Client: A phenylalanine on one of the target's helices stands out in this site, with the binder's second helix gathered around it. The target is a polymerase beta nucleotidyltransferase domain-containing protein from Candidatus Pacearchaeota, possibly just one domain of it.

Target sequence: MSEDYLKFLILVSKDFRKKQGIVDIILYGSSVKGKINPRDVDIAILFDNFSIDKRLGILREYKEKIKKKINNPDIIQINLSEFFDSHFLARESIIVEGYSLINNKPFSETLGFFGYMLFTYTLKGLNHNDKTKFTYSLIGRGKNKGILKGLNAEPIGKGAVLIPIGNSYVFDEFLKKWNIKYKSRKVLAV

Starting minibinder, 65 residues: MSKKIIAIYLDPGSKEPLKTGEKDAKEVLERIKKYSKKFLPVLEKMIKSGSLSFISADELKKRYR

Here is the predicted structure of the unmutated complex.
Amino acid sequence: MSEDYLKFLILVSKDFRKKQGIVDIILYGSSVKGKINPRDVDIAILFDNFSIDKRLGILREYKEKIKKKINNPDIIQINLSEFFDSHFLARESIIVEGYSLINNKPFSETLGFFGYMLFTYTLKGLNHNDKTKFTYSLIGRGKNKGILKGLNAEPIGKGAVLIPIGNSYVFDEFLKKWNIKYKSRKVLAV
Amino acid sequence: MSKKIIAIYLDPGSKEPLKTGEKDAKEVLERIKKYSKKFLPVLEKMIKSGSLSFISADELKKRYR
């Protein structure tokens, strides 16, 4: 997301929250995943305990304030009681990856945590030469530092690494480029 | 050196469920109390019901050793 659009959203969100008793307004989705030109702007408005009619009314008001400057806004509402529930399908994208527009920082940091992607992978199926080349690309060789240092990774063990959530896209593409079999899951950690 | 990591899993469909101890849950709640009291009641409820999972960095490392 461009810096100008982000600054606009922060200003509107901070002013808007003063009057409505909102817990947070959170930017998520492609806008926070390092896309150069995100087409969709995904926003969640988190409420303490408001009726659906009141939440929808406030959502419409917020959408009108940003609509003329933000192309294609997609705004959802949710109460705090439902925010962490497994039936809320967007919860991981918001909680682990989201950016708090009210607090001007990653949402996970408002909870006292950092967002990570846990990658687990296997080199099974690679020949010895490819395993060596992959390992040097991963941890470095000689003067080359490797991708893990560049991404501020936390090594966990054999075939397991925590990547800060903002850098996870880079590591995902790296593993795909090397055709590595892997799994990933979003986590909060300290 | 290694950070002390307490991981919170929000994906209940995971096939890697992690058991949590009361110590880990207590540390999570103390951090949330410090940083944002508004989330404390809902998270206490979810921890009490077993809807959230926590793991220490040491236990996480054991699983992938």

How does the binder sit?

Consultant: Every structure and outcome here is a computer prediction, not a measurement. That phenylalanine is the target's Phe84. Nearby, the binder's first strand pairs with the target's strand at Leu188 and Val190, its first helix covers the target's Phe113, and its third helix reaches the target's Ile156.

Client: Take phenylalanine in place of Arg31 and asparagine in place of Tyr64. In the first helix, Arg31 hydrogen-bonds to the target's Gly112 backbone and touches Phe113 and Val190. In the third, Tyr64 rests on the target's Thr120 and Ala160 and shares a backbone bond with Lys158.

Consultant: Predicted affinity decreases. Phe31 touches Gly112 and Val190, and Asn64 keeps only Ala160. Both positions lose a hydrogen bond, so either could be responsible.

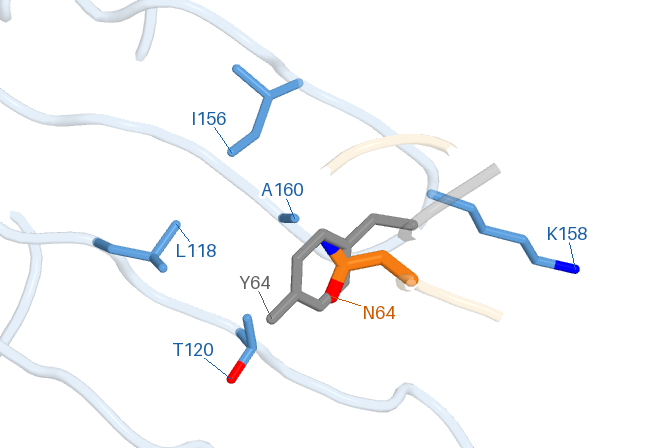
Asparagine in place of Tyr64 near the target's Thr120, Lys158 and Ala160, with the old side chain gray, the new one orange and target residues blue. In every panel, a dashed line is a polar contact in that particular model; the text goes by what most predictions agree on, which may be fewer bonds.

Client: What about methionine in place of Tyr9 and proline in place of Asp11? Tyr9, on the first strand, lies against the target's Arg185 and Val187. Asp11, in the following loop, sits near the target's Glu92.

Consultant: The pair is predicted to be beneficial and gives the best design so far. Met9 reaches the target's Arg91, Glu92 and Ile95, while Pro11 makes no lasting contact. A flexible, greasy chain may suit that surface, and removing the aspartate should relieve repulsion between like charges, but I can't divide the credit.

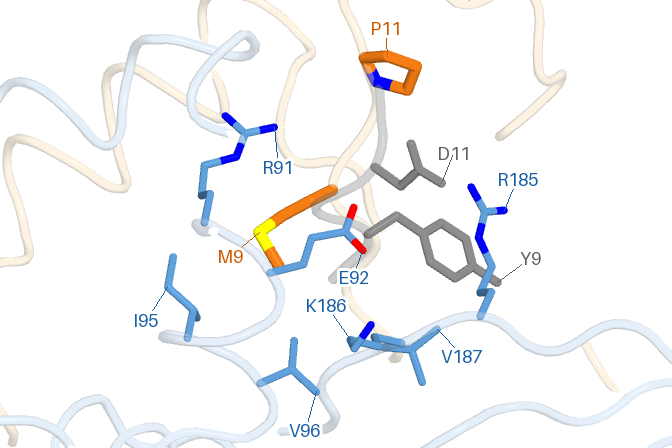
Methionine in place of Tyr9 and proline in place of Asp11, with the target's Arg91, Glu92, Ile95 and Arg185.

Client: From there, try threonine in place of Ile5 and valine in place of Ala7. These strand residues form backbone hydrogen bonds with the target's Val190 and Leu188, respectively.

Consultant: This candidate is predicted to be deleterious. Both bonds survive, Thr5 touches Val190, and Val7 presses on the target's Phe113 and Leu188. The binder's Arg31 loses its bond to the Val190 backbone. Valine may crowd the paired strands, though threonine could also be at fault.

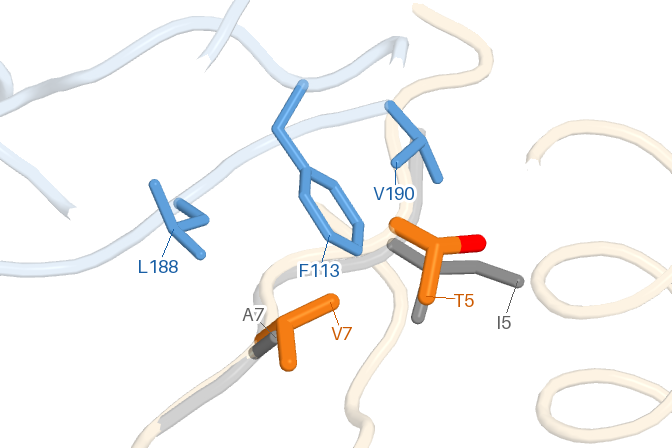
Threonine in place of Ile5 and valine in place of Ala7, beside the target's Phe113, Leu188 and Val190.

Client: And phenylalanine in place of Arg31 with leucine in place of Lys61? Arg31 touches the target's Val190 and bonds to its backbone. Lys61, in the third helix, leans on the target's Ile156.

Consultant: Predicted affinity decreases. Leu61 adds the target's Ala160, but Phe31 touches Val190 without the bond, and the binder's Glu16 loses a salt bridge to the target's Arg185. Phe31 is now common to two weaker candidates, which makes it suspect without isolating it.

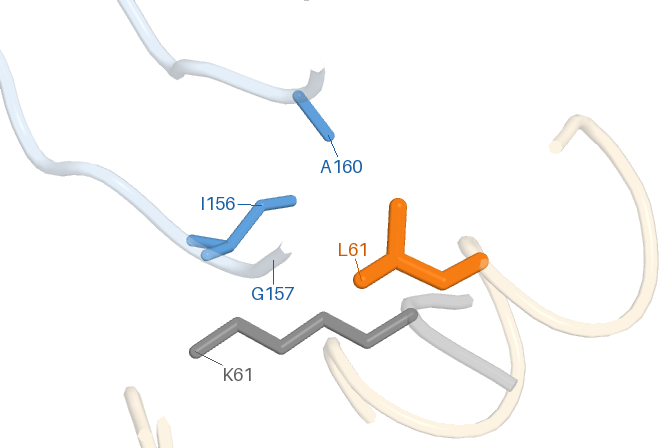
Leucine in place of Lys61 by the target's Ile156, Gly157 and Ala160, with the old binder laid onto the new pose.

Client: Consider tyrosine in place of Ile5 and leucine in place of Ala57. Ile5 has its backbone bond to the target's Val190, and Ala57, in the third helix, has no consistent contact.

Consultant: Predicted affinity increases, and both join the best design so far. Tyr5 keeps the bond, and Leu57 grazes the target's Ile156 and Leu162. The binder's Lys3 settles against the target's Phe114, Ala189 and Val190, so the start of the chain may be better seated.

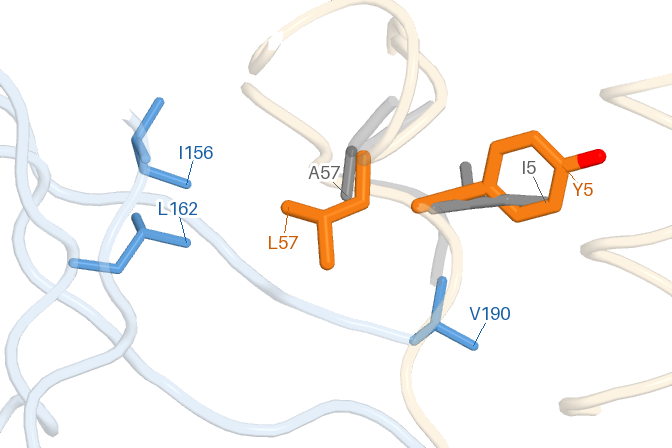
Tyrosine in place of Ile5 and leucine in place of Ala57, with the target's Ile156, Leu162 and Val190.

Client: What about phenylalanine in place of Ile32 and tryptophan in place of Tyr35, in the first helix? Ile32 covers the target's Gly112 and Phe113, and Tyr35 covers Leu111 and Gly112.

Consultant: Together they are predicted to be deleterious. Phe32 meets Leu111 and Phe113, Trp35 keeps the old partners, and the binder's Arg31 leaves the target's Val190. The extra bulk may shift this helix.

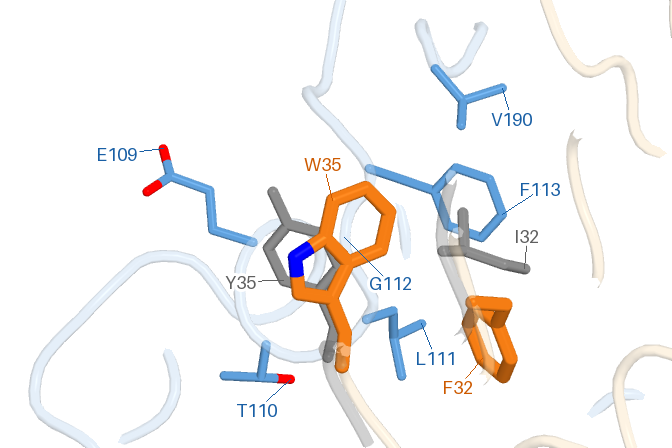
Phenylalanine in place of Ile32 and tryptophan in place of Tyr35, over the target's Leu111, Gly112 and Phe113.

Client: Suppose we put isoleucine in place of Tyr5, whose backbone bonds to the target's Val190.

Consultant: Predicted affinity decreases. The bond remains, but the binder's Ile6 loses the target's Leu162. This lone change shows that tyrosine matters in the prediction, perhaps by positioning the strand, since its own contacts offer no explanation.

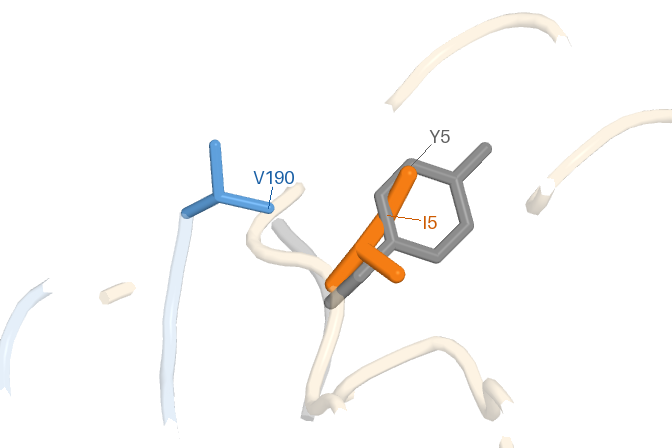
Isoleucine in place of Tyr5, next to the target's Val190.

Client: How about glycine in place of Ala7, which pairs with the backbone of the target's Leu188?

Consultant: That is predicted to be beneficial, making it the best design so far. The pairing holds, while the binder's Leu43 reaches the target's Phe113 and the binder's Phe54 reaches Val190. Glycine usually destabilizes strands, but here losing a methyl group may let the surfaces close up, which fits the earlier valine result.

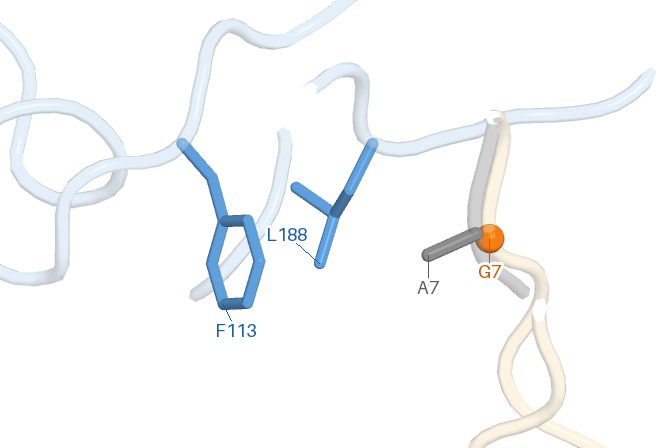
Glycine in place of Ala7, beside the target's Phe113 and Leu188.

Client: Now take aspartate in place of Tyr5 and aspartate in place of Arg65. Tyr5 pairs with the target's Val190, and Arg65, ending the chain, brushes the target's Lys158.

Consultant: Predicted affinity decreases. Asp5 keeps the backbone bond, and Asp65 has no stable partner. Aspartate is a poor strand former, which could matter at position 5, but the two effects aren't separated.

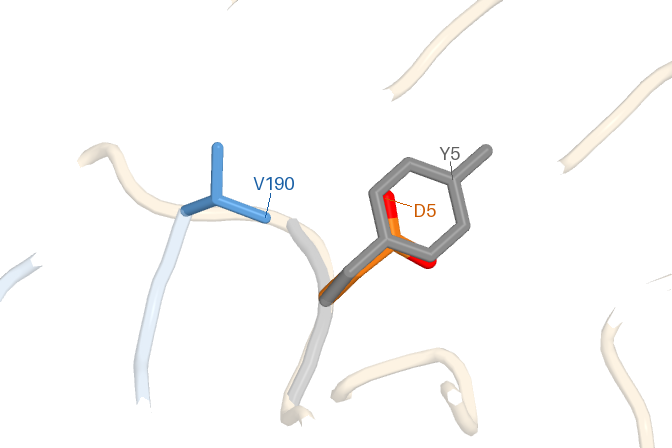
Aspartate in place of Tyr5, next to the target's Val190.

Client: With Gly7 present, what does isoleucine in place of Tyr5 do? The tyrosine still bonds to the backbone of the target's Val190.

Consultant: It is again predicted to be deleterious. The bond persists, but the binder's Ile6, Ile8 and Phe54 lose the target's Leu162, Val187 and Val190, respectively. That supports an indirect role for tyrosine in seating the strand.

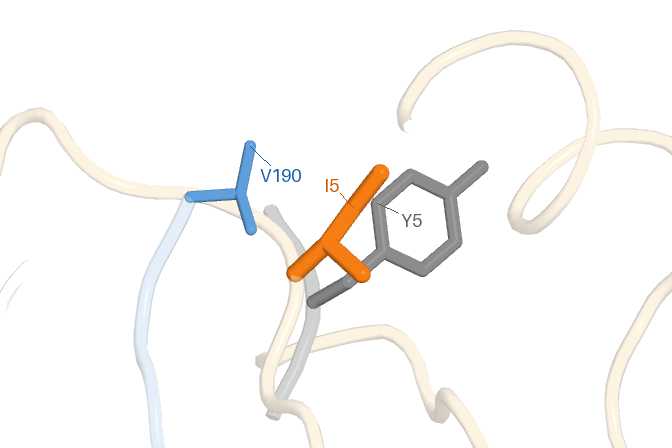
Isoleucine in place of Tyr5 in the Gly7 design, with the target's Val190.

Client: Try alanine in place of Gly7 and tyrosine in place of Met9. Gly7 pairs with the target's Leu188, and Met9 lies on the target's Arg91, Glu92 and Ile95.

Consultant: Predicted affinity decreases sharply. Ala7 touches Leu188, and the binder's Leu43 loses the target's Phe113. Tyr9 hydrogen-bonds to the target's Arg91 and Phe84 backbone but gives up Ile95. Alanine is already known to be less favored in the predictions, and the rigid ring probably adds to the cost despite its new bonds.

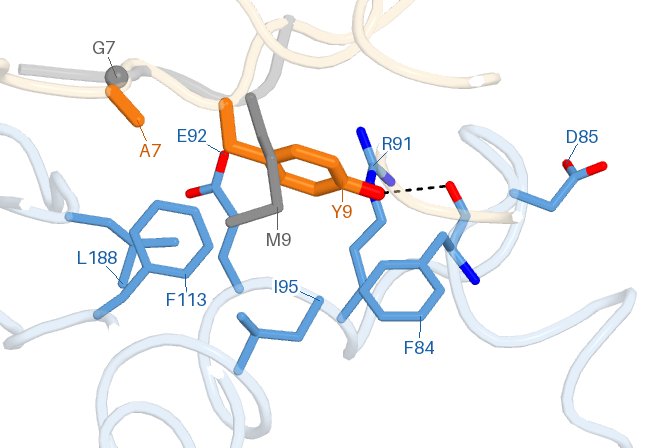
Alanine in place of Gly7 and tyrosine in place of Met9, with the target's Phe84, Arg91, Ile95 and Leu188.

Client: What about phenylalanine in place of Lys45, a second-helix residue with no regular target contact?

Consultant: It is predicted to be neutral, so Lys45 stays. The ring reaches the target's Phe84, but the binder's Lys38 and Phe39 lose the target's Leu80 and Val23, respectively. Gains and losses may cancel.

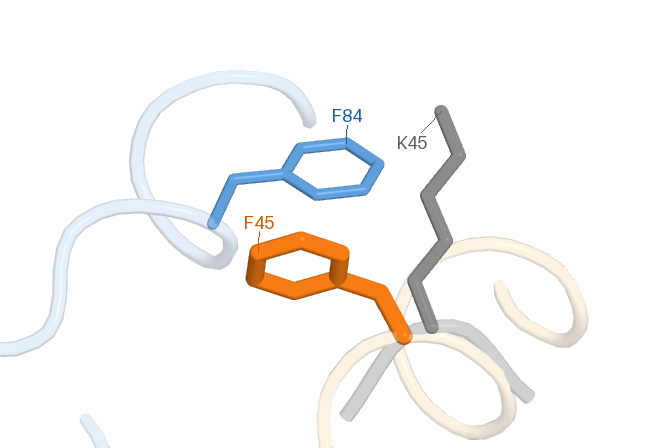
Phenylalanine in place of Lys45, beside the target's Phe84.

Client: And tyrosine in place of Pro12 with glutamine in place of Ser36? These loop residues touch the target's Ser86 and Leu111, respectively.

Consultant: Predicted affinity holds about level, and neither is kept. Tyr12 adds the target's His87, and Gln36 bonds to the Leu111 backbone. Such contacts may gain little if they merely replace contact with water.

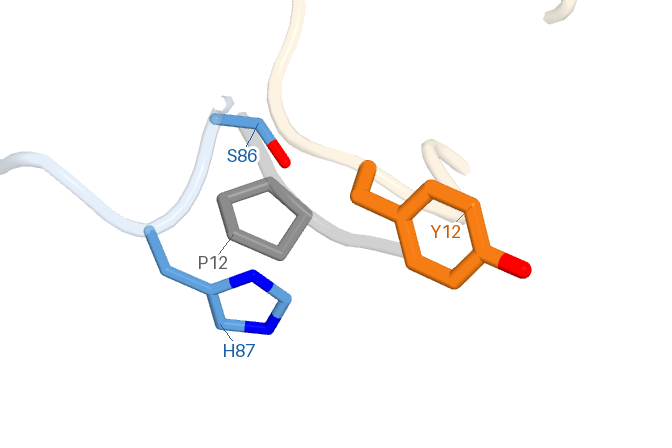
Tyrosine in place of Pro12, by the target's Ser86 and His87.

Client: Consider glutamate in place of Ser49, which sits in the second helix without a steady target partner.

Consultant: The change is predicted to be neutral and is left out. Glu49 finds no partner either, so its charge probably faces solvent.

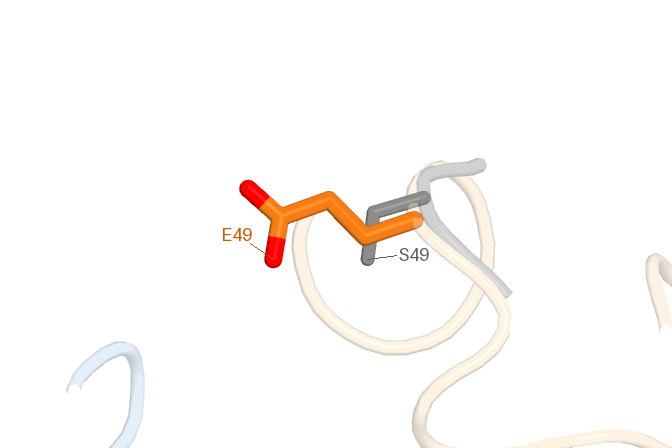
Glutamate in place of Ser49, with no target residue close enough to be drawn.

Client: Take leucine in place of Lys3 and glutamine in place of Met9. Lys3, just before the strand, skims the target's Val190, and Met9 contacts the target's Arg91, Glu92 and Ile95.

Consultant: Predicted affinity hardly moves, so both old residues remain. Leu3 nestles against the target's Tyr116, Ala189 and Val190. Gln9 bonds to Arg91 and retains Glu92 and Ile95, suggesting that a slender, flexible shape matters more here than greasiness.

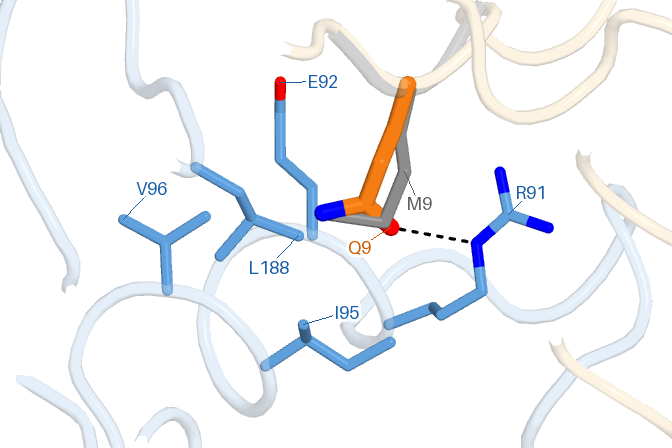
Glutamine in place of Met9, among the target's Arg91, Glu92 and Ile95.

Client: What if leucine in place of Lys3 comes with lysine in place of Arg65? The old residues only lightly touch the target's Val190 and Lys158, respectively.

Consultant: That candidate is predicted to be neutral too, and isn't adopted. Leu3 makes the same contacts as before, and Lys65 just brushes Lys158. The chain ends may be too mobile to add much.

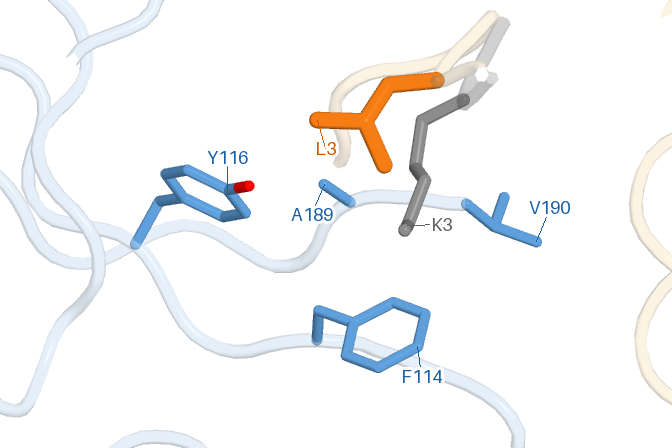
Leucine in place of Lys3, near the target's Tyr116, Ala189 and Val190.

Client: Try alanine in place of Glu16 and phenylalanine in place of Tyr35. Glu16, in a loop, forms a salt bridge with the target's Arg185, and Tyr35 rests on the target's Gly112.

Consultant: Predicted affinity is essentially unchanged, and neither carries forward. Ala16 loses the bridge, while Phe35 covers the target's Leu111 and Gly112. The bridge and the hydroxyl both look dispensable, unless the changes offset each other.

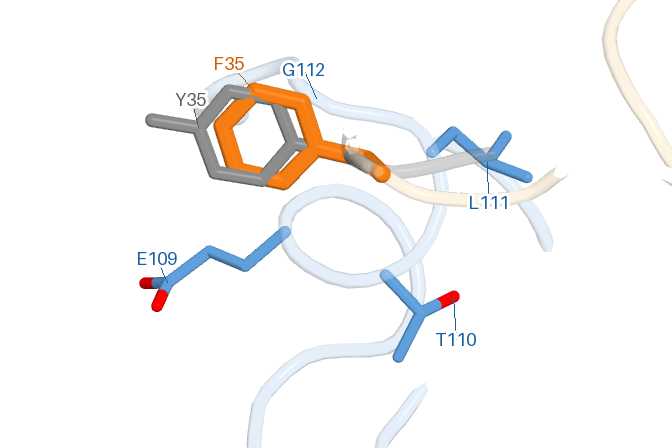
Phenylalanine in place of Tyr35, over the target's Leu111 and Gly112.

Client: And threonine in place of Pro12 with alanine in place of Tyr64? Pro12 touches the target's Ser86. Tyr64 spans the target's Thr120, Ile156, Gly157 and Ala160, with a backbone bond to Lys158.

Consultant: The pair is predicted to be neutral, leaving the best design so far as it is. Thr12 hydrogen-bonds to Ser86 and touches the target's Asp85, while Ala64 keeps only Ile156. Either the new bonds compensate, or Tyr64 matters less than its reach suggests.

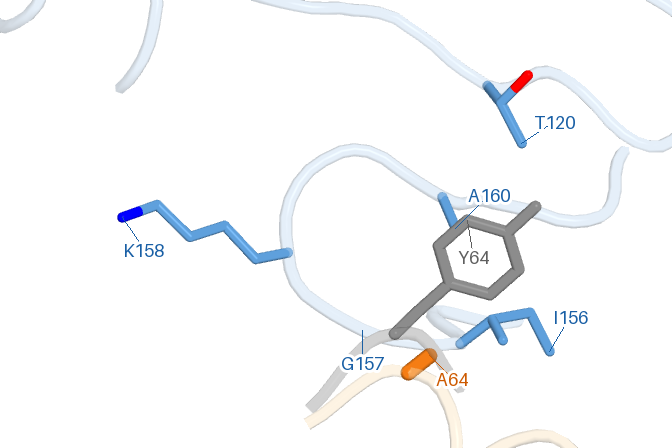
Alanine in place of Tyr64, with the target's Thr120, Ile156, Lys158 and Ala160.

Client: Which design comes out best overall?

Consultant: The one carrying Tyr5, Gly7, Met9, Pro11 and Leu57. Its predicted affinity is far above that of the start, and the modelled interface is confident.

Final sequence: MSKKYIGIMLPPGSKEPLKTGEKDAKEVLERIKKYSKKFLPVLEKMIKSGSLSFISLDELKKRYR

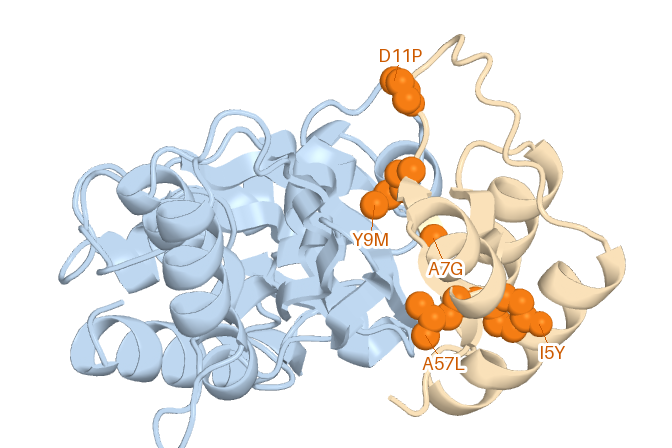
The whole final complex, with the target pale blue, the binder pale orange and the side chains that differ from the start as orange spheres.

Client: So what does this target want from a binder?

Consultant: The predictions favor a strand paired with the target's Leu188 and Val190, with tyrosine at binder position 5 and glycine at 7. Position 9 suits a flexible chain, methionine or perhaps glutamine, against the target's Arg91, Glu92 and Ile95. The binder's hydrophobic Phe39, Val42, Leu43 and Met46 surround the target's Phe84, although no candidate tests them. The binder's Ile32 covers the target's Phe113, and its third helix holds the target's Ile156.

The predictions argue against isoleucine at binder position 5 and even a small side chain at 7. Less certainly, since these come from paired changes, they disfavor tyrosine at 9, an acid at 11 near the target's Glu92, phenylalanine at 31, and added bulk at 32 and 35. Extra contacts around the rim bring little predicted gain, so they favor a close fit along the strand first.